The target is ribonuclease P protein subunit p20 from Anaeramoeba, and its sequence, numbered from the first residue shown, is: MNLSNYNFVKRVPVHPKSNKNDIYVCSKNSINSLMKRAIKLFDSGVFQIKIHALGYSINKAIEFALLLQEKYLNNLEVSPTTSSEELFDEYQPIEDGLEPISQTRVNSSIHILITRKKD

The binder is a nanobody, also numbered straight along its chain, and the starting design reads: QVQLVESGGGSVQAGGSLRLSCVASGDTDDVLSYGWFRQAPGKEREGVAALSLFFDKTYYADSVKGRFTVSLDNAKNTVYLQMNSLKPEDTALYYCAATDELIQDPLNPGEYAYWGQGTQVTVSA

Computed backbone of the complex, before any changes:
């Protein structure tokens, strides 16, 4: 397949609608900012949060969850699940007369449910 | 809270190019998506281009595909819209937008929480 005449364009995967208790980890956000967000949610009375990460961000999400558990003196229930996400990539033509090319790839994900323990 | 300031608008003849800039400040580490939107007089605000940091993807309206490119300089917290091969129908007030929530429709203005003041782009025939 000759892609020299194409721009790579990734498509949005199908995903559930997010809510305020979902924290999405990406390369841009720092663990410090993620910690601040989680602490703010718990301080507001939120009982349960879910941490999401894809591919390269999975390691950061795990580190984030472990640091949260340390901060709360292990008084958090941590329930990780892993999954595979289908990502739909599109190669947009640079030149007129070429058709777009669509490809599917699979990327690893982690979803970490964190629940405050009751006394 | 995220503040957005656009610049780079102006007047250009059809076929020309412009590059818009949007400097983000405040809680920028929380941002999951940036978008560019435009509004012509008497029309609704429409999505032009967007960038998702979680999915690592860019999105374009059909009317601008192949002509416009959105990008992010993470070190400068600056989002760019490179506009090539401009047409008179691209004339509009262009807005930068951001959200700290995961978006389902990246070109839907209703999904974005933070907005800039807009920068005018005028393309003459």
């Amino acid at each position: 397949m000759n892609l020299s005449n194409y721009n790579f364009v990734k498509r949005v995967p199908v995903h559930p609608k997010s809510n305020k208790n979902d924290i999405y980890v990406c390369s841009k956000n720092s663990i410090n900012s993620l910690m601040k967000r989680a602490i703010k949610l718990f301080d507001s009375g939120v009982f349960q949060i879910k941490i999401h990460a894809l591919g390269y961000s999975i390691n950061k999400a795990i580190e984030f969850a472990l640091l949260l558990q340390e901060k709360y003196l292990n008084n958090l229930e941590v329930s990780p699940t892993t999954s595979s996400e289908e990502l739909f990539d599109e190669y947009q033509p640079i030149e007129d007369g070429l058709e777009p090319i669509s490809q599917t790839r699979v990327n690893s994900s982690i979803h970490i449910l964190i629940t405050r323990k009751k006394d | 809270q995220v503040q957005l300031v656009e610049s780079g608008g102006g007047s250009v003849q059809a076929g020309g190019s412009l590059r818009l800039s949007c400097v983000a400040s405040g809680d920028t580490d929380d941002v999951l998506s940036y978008g560019w939107f435009r509004q012509a007089p008497g029309k609704e605000r429409e999505g032009v281009a967007a960038l998702s940091l979680f999915f690592d993807k860019t999105y374009y309206a059909d009317s601008v595909k192949g002509r416009f490119t959105v990008s992010l300089d993470n070190a400068k917290n600056t989002v760019y819209l490179q506009m090539n091969s401009l047409k008179p129908e691209d004339t509009a007030l262009y807005y930068c937008a951001a959200t700290d929530e995961l978006i389902q429709d990246p070109l839907n203005p209703g999904e974005y929480a933070y907005w800039g003041q807009g920068t005018q782009v005028t393309v003459s025939a």

Every structure and every change in binding described here came from a structure prediction model's own judgment of the interface; nothing was measured in a lab.

The first round made Y34F in the nanobody's first binding loop, CDR1. Tyr34 had only a marginal contact with the target's Lys28. Predicted binding was essentially unchanged, so the starting design stayed as the incumbent. Phe34 had the same marginal contact, although the modelled pose shifted: the binder's Phe55 no longer packed on target Pro13, and Gln104 lost its contacts with His15. Removing one hydroxyl from a residue so lightly engaged probably mattered little in itself.

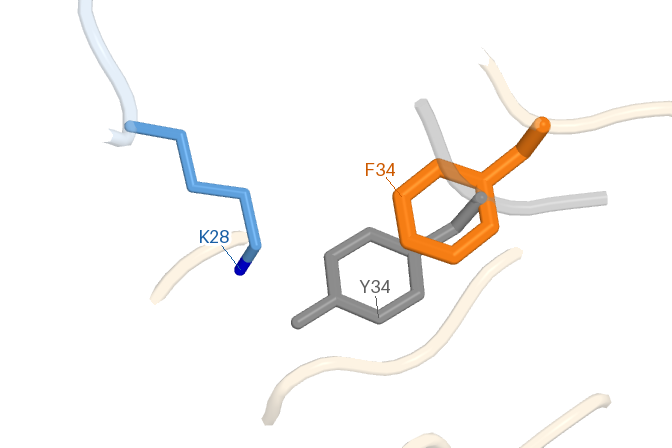
Close-up of Y34F, with the old side chain in gray, the new one in orange and the target's Lys28 in blue. Dashes in these pictures mark polar contacts in a single prediction; the text goes by what most predictions agree on, which may be fewer bonds.

The next round paired L32N in CDR1 with F55M in CDR2. Leu32 had packed on the target's Tyr24, and Phe55 on Pro13, His15 and Leu54. The pair scored far below the incumbent, which was kept. The model could not settle on a reliable placement for either new side chain. Polar Asn is a poor replacement for a greasy Leu against an aromatic ring, which may have contributed, but the two edits can't be separated.

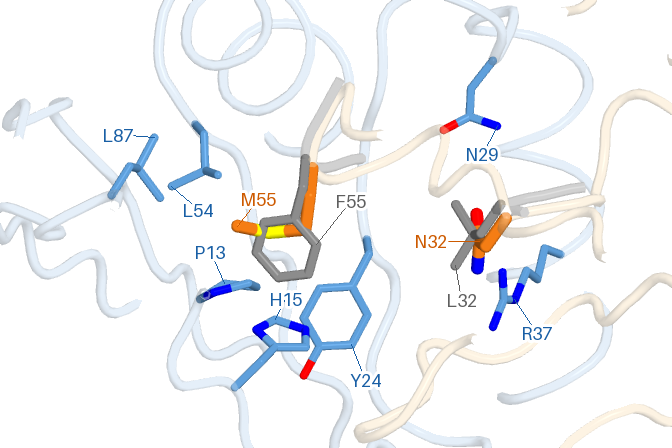
Close-up of L32N and F55M, with target residues including Tyr24, Pro13, His15 and Leu54.

D29H/F54Q came next. Asp29, in CDR1, had hydrogen-bonded to the target's Ser30 and packed on Ser33; Phe54, in CDR2, had sat against Tyr24, His52, Ala53 and Leu54. Predicted affinity was much lower, and the incumbent stood. No dependable contacts could be read for the new residues. The likeliest cost was putting a polar amide where an aromatic ring had met a largely nonpolar surface, though the loss of Asp29's negative charge may have added to it.

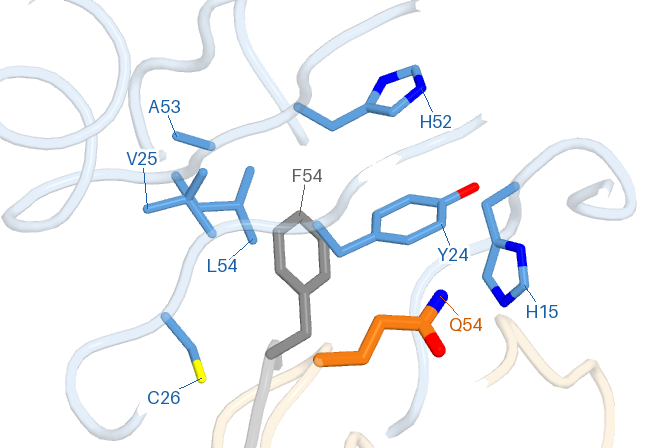
Close-up of F54Q, with the variant laid onto the earlier design's pose, near the target's Tyr24, His52, Ala53 and Leu54.

Y59R/L102I changed CDR2 and CDR3 together. Tyr59 had packed on the target's Val12. Leu102 had packed on His15 and Tyr24, while its backbone hydrogen-bonded to Ser18. The variant came out far behind in the prediction and was dropped, with neither new side chain placed convincingly. Arg59 put a charge where an aromatic ring had met a valine, a plausible penalty; Ile102 kept the greasiness of Leu but changed its shape.

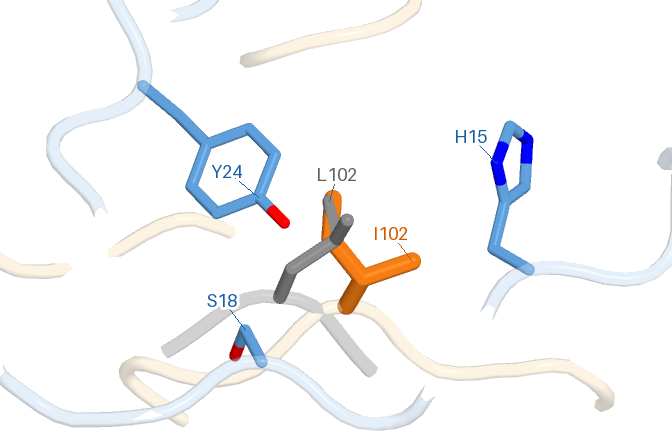
Close-up of L102I beside the target's His15, Ser18 and Tyr24.

Q104R was tried alone in CDR3. The side chain of Gln104 had hydrogen-bonded to the backbone of the target's His15 and packed on that residue. Predicted binding was greatly reduced, and the incumbent remained. Arg104 had no trustworthy position in the model. With no partner edit to share the blame, the loss belongs to this substitution, perhaps because a bulkier, positively charged side chain could not stand in for a compact neutral amide.

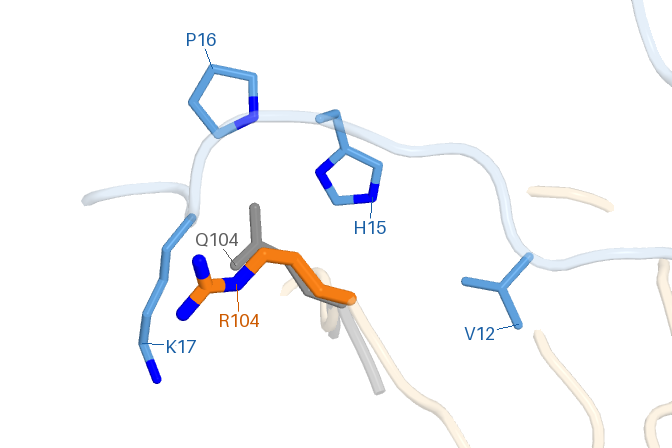
Close-up of Q104R near the target's His15, Val12, Pro16 and Lys17.

L32R/F55Y returned to two positions already probed. Leu32 still packed on the target's Tyr24, and Phe55 on Pro13, His15 and Leu54. This pair scored below the incumbent and was not carried forward. Again the new contacts were too uncertain to interpret. Arg32 exchanged a nonpolar side chain for a charged one, a likely handicap, whereas Tyr55 kept the aromatic ring; the round could not say how much each contributed.

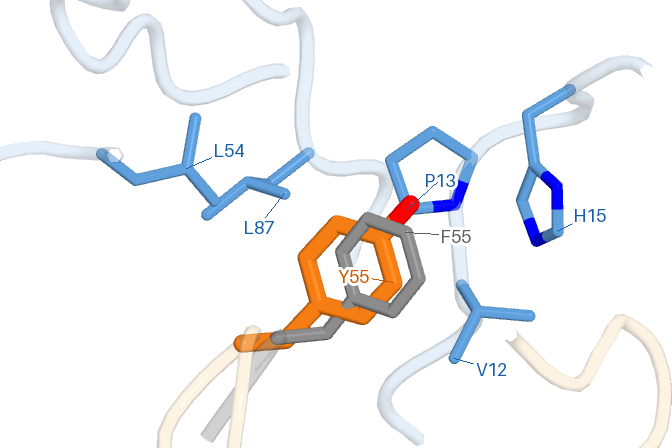
Close-up of F55Y near the target's Val12, Pro13, His15, Leu54 and Leu87.

L32M/F54S followed, removing the Leu32 contact with the target's Tyr24 and the Phe54 contacts with Tyr24, His52, Ala53 and Leu54. The result was a large predicted loss, so the incumbent held. The model gave no firm position to Met32 or Ser54. Ser is small and polar, so it probably left much of the surface once covered by Phe54 unfilled; Met32 at least stayed hydrophobic.

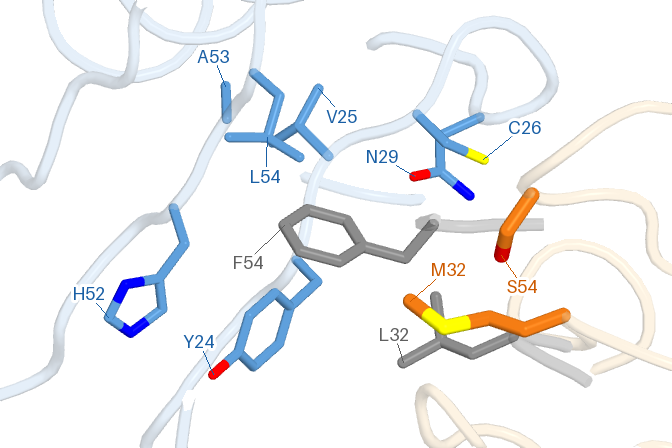
Close-up of L32M and F54S, with the target's Tyr24, His52, Ala53 and Leu54 among the residues drawn.

T28F/L102I combined a CDR1 edit with a CDR3 one. Thr28 had made only slight contact with the target's Lys28, while Leu102 had packed on His15 and Tyr24 and hydrogen-bonded through its backbone to Ser18. Predicted binding was reduced, and the variant was set aside. Neither new residue could be positioned with assurance. Since Thr28 had contributed so little, the altered shape at 102 is the more natural suspect, but that is only an inference.

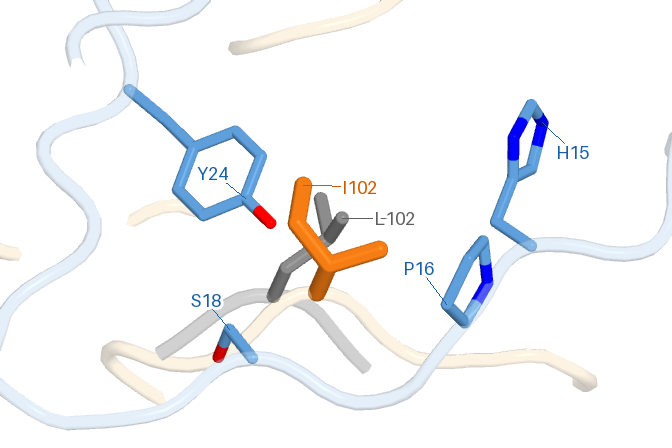
Close-up of L102I with the target's His15, Pro16, Ser18 and Tyr24.

S52N was a single edit in CDR2, at a residue with no lasting contact with the target. It came out ahead in the prediction and became the incumbent. Asn52 itself only grazed the target's Val12. The visible gains were at Asp29, whose backbone now hydrogen-bonded to Lys28 and Asn29 and whose side chain hydrogen-bonded to Ser33. The direct contacts of Asn52 don't explain the improvement, so any benefit was probably indirect.

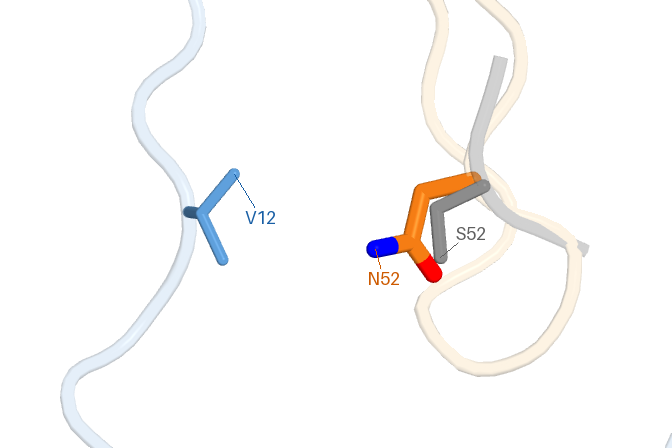
Close-up of S52N beside the target's Val12.

F54V/L102H was built on that new incumbent. Phe54 now packed on the target's Tyr24, Cys26, His52, Ala53 and Leu54; Leu102 packed on His15 and Tyr24, with its backbone hydrogen bond to Ser18. Predicted affinity fell sharply, and the incumbent was kept. No clear new contacts emerged. Val is much smaller than Phe and has no ring, and His is more polar than Leu, so both edits plausibly weakened nonpolar packing.

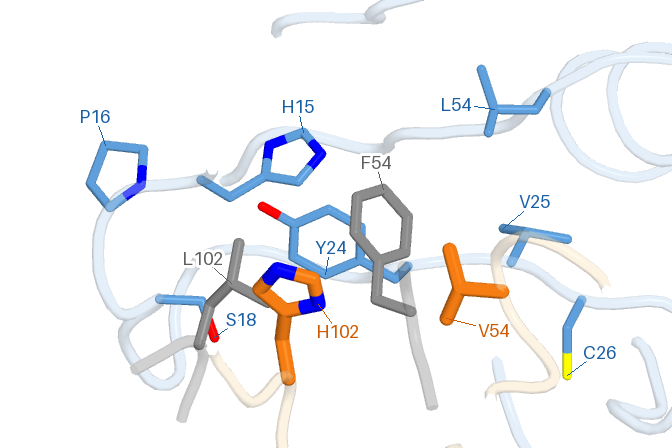
Close-up of F54V and L102H, with target residues including His15, Ser18, Tyr24, Cys26 and Leu54.

L32F/L53M altered two hydrophobic residues, Leu32 on the target's Tyr24 and Leu53 in CDR2 on Lys28. The pair scored far below the incumbent and went no further. The predicted positions of Phe32 and Met53 were too doubtful to read. Both replacements are hydrophobic, so lost greasiness is not an obvious cause; a mismatch in size or shape is possible, but the contacts don't show it.

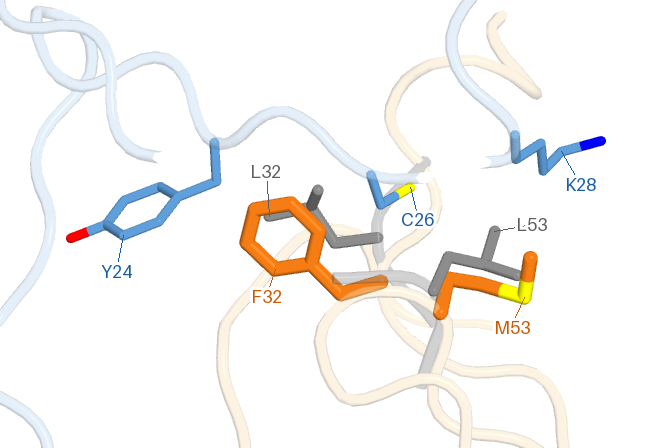
Close-up of L32F and L53M near the target's Tyr24, Cys26 and Lys28.

F54I/Y59V removed two aromatic rings from CDR2. Phe54 had packed on the target's Tyr24, Cys26, His52, Ala53 and Leu54, and Tyr59 on Lys10, Arg11 and Val12. Predicted binding dropped by a wide margin, leaving the incumbent in place. Neither aliphatic replacement was modelled with conviction. Both are smaller than the residues they replaced, so reduced coverage of the target is a reasonable explanation.

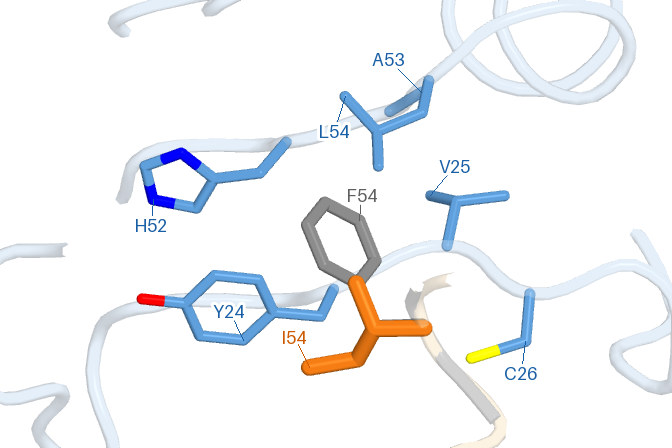
Close-up of F54I, with the variant laid onto the earlier design's pose, near the target's Tyr24, Cys26, His52, Ala53 and Leu54.

L32F/F54Y kept both positions aromatic or made them so. The outgoing Leu32 had packed on the target's Tyr24, and Phe54 on Tyr24, Cys26, His52, Ala53 and Leu54. The variant nevertheless came out far behind in the prediction, and the incumbent survived. The new side chains had no settled placement. Tyr54 retained the ring but added a polar hydroxyl, possibly unwelcome among nonpolar neighbors; the larger Phe32 may also have been at fault.

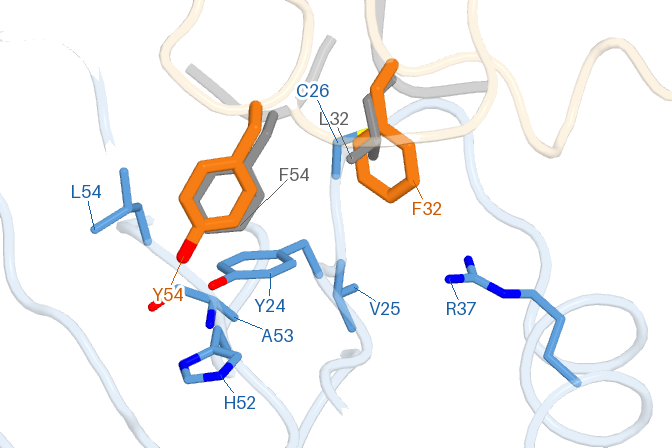
Close-up of L32F and F54Y, with the target's Tyr24, Cys26, His52, Ala53 and Leu54 among the residues drawn.

L32V/I103V trimmed CDR1 and CDR3. Leu32 had packed on the target's Tyr24, and the backbone of Ile103 had hydrogen-bonded to His15. Predicted binding was reduced, so the edits were discarded. Here the model did show the new contacts, and both original ones persisted. Elsewhere, Glu101 gained packing on target Asn19, while Val31 lost a backbone hydrogen bond to Lys28. Each Val is slightly smaller than its predecessor, so less complete packing may have contributed.

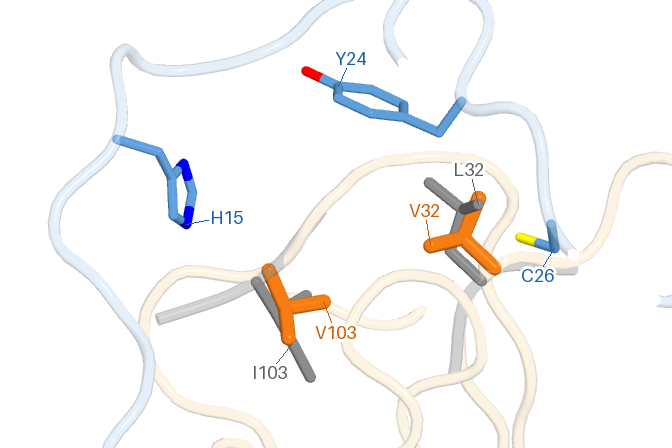
Close-up of L32V and I103V near the target's His15, Tyr24 and Cys26.

T28Y/K57Q changed CDR1 and CDR2. The backbone of Thr28 had hydrogen-bonded to the target's Lys28. Lys57 had packed on Lys10 and formed a salt bridge with Asp89, but also lay close to the like-charged Arg105. The pair scored above the incumbent and replaced it. Tyr28 kept the backbone hydrogen bond; Gln57 still packed on Lys10 and hydrogen-bonded to the backbone of Arg11. A neutral polar residue may suit this basic stretch better than Lys, even without the salt bridge, but Tyr28 could equally have helped.

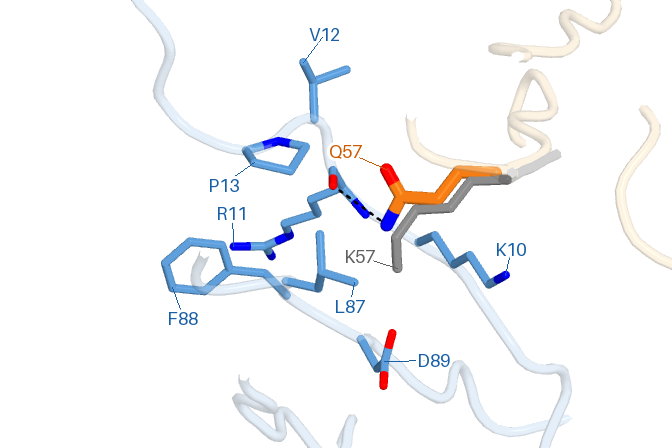
Close-up of K57Q with target residues including Lys10, Arg11, Val12 and Asp89.

Q57S/P106L edited CDR2 and CDR3. Gln57 had packed on the target's Lys10 and hydrogen-bonded to the backbone of Arg11; Pro106 had packed on Val12. The outcome was a predicted gain, and this design became the incumbent. Ser57 hydrogen-bonded to the backbone of both Lys10 and Arg11 and packed on Lys10, Arg11 and Val12, while Leu106 still packed on Val12. Thr58 also gained a backbone-to-backbone hydrogen bond with Lys10, though Tyr59 lost its packing on Val12. A small polar side chain seemed to suit position 57, but the edits' shares remain unknown.

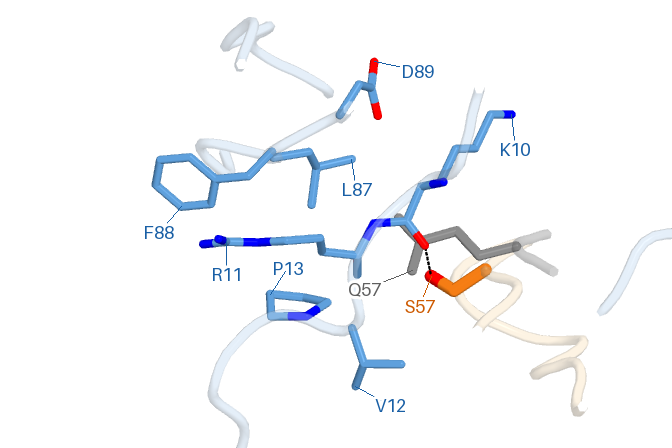
Close-up of Q57S with the target's Lys10, Arg11 and Val12 among the residues drawn.

D30E/L53V worked on CDR1 and CDR2. Asp30 had packed on the target's Arg37 and formed a salt bridge with it; Leu53 had packed on Cys26 and Lys28. Predicted binding was about the same, so the incumbent was retained. Glu30 still packed on Arg37 but without the salt bridge, and Val53 touched only Cys26. Both edits were conservative in charge or polarity, which may be why these local losses had little net effect.

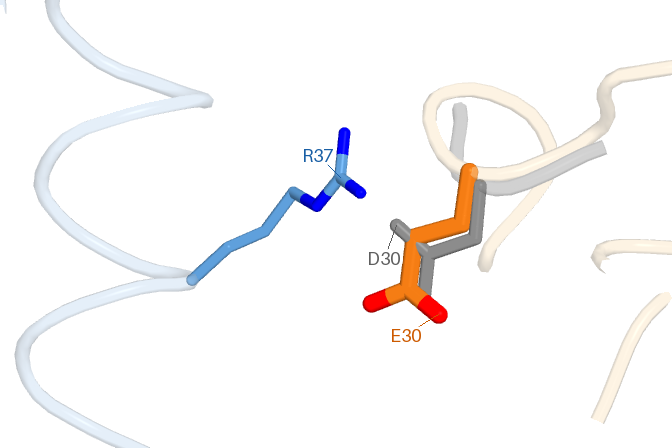
Close-up of D30E beside the target's Arg37.

F55Y/Y59N brought together two CDR2 edits. Phe55 had packed on the target's Val12, Pro13, His15 and Leu54, while Tyr59 had only a faint contact with Gln92. The variant scored above the incumbent and took its place. Tyr55 kept all of those contacts and added Leu87; Asn59 had no stable contact. Gln104 regained a hydrogen bond to His15, while Asp30 lost its salt bridge with Arg37. Keeping the ring at 55 and reaching Leu87 plausibly helped, though the round doesn't isolate it from Y59N.

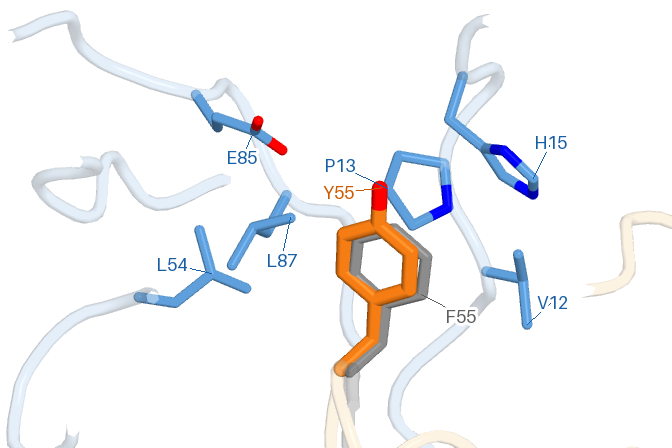
Close-up of F55Y near the target's Val12, Pro13, His15, Leu54 and Leu87.

That design is the overall best, carrying T28Y/S52N/F55Y/K57S/Y59N/P106L relative to the start, with a large predicted gain in binding; its sequence is: QVQLVESGGGSVQAGGSLRLSCVASGDYDDVLSYGWFRQAPGKEREGVAALNLFYDSTNYADSVKGRFTVSLDNAKNTVYLQMNSLKPEDTALYYCAATDELIQDLLNPGEYAYWGQGTQVTVSA

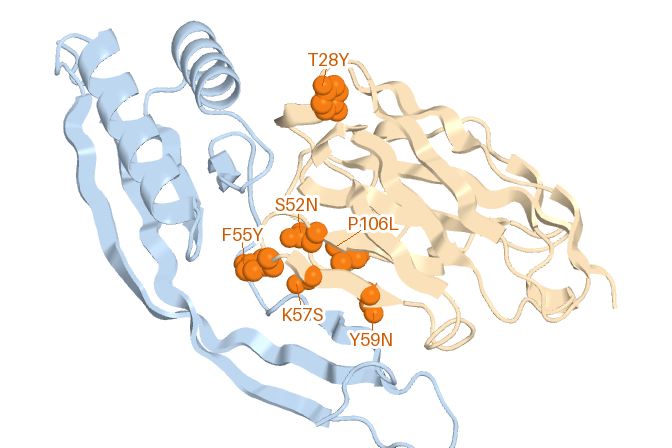
The whole final complex, with the target in pale blue, the binder in pale orange and the side chains that differ from the start as orange spheres.

Taken together, the predictions favor a binder that covers the target's nonpolar patch with well-fitted hydrophobic side chains and meets its basic edge with small, neutral polar ones. At position 54, Phe is the one to keep, against Tyr24, His52, Ala53 and Leu54: Gln, Ser, Val, Ile and Tyr all came with large predicted losses, though always beside another edit. Leu32, on Tyr24, and Leu102, on His15 and Tyr24, also look worth keeping, with the same caveat. Position 55 wants an aromatic ring facing Val12, Pro13, His15 and Leu54; Tyr fell behind alongside L32R but came out ahead alongside Y59N, so its partner matters. Gln104 should stay a neutral amide near His15, since Arg alone was costly. Position 57 seems to favor Gln or Ser over Lys beside Lys10 and Arg11, and position 106 a nonpolar residue on Val12, though those gains came from paired edits. Asn52 is the one isolated improvement, and its contacts don't say why. Position 59 tolerated Asn once Tyr59 had little contact left, while Arg and Val appeared only in losing pairs. Above all, the predictions warn against placing charge or extra polarity in the nonpolar patch, and against assuming that one hydrophobic residue can replace another there.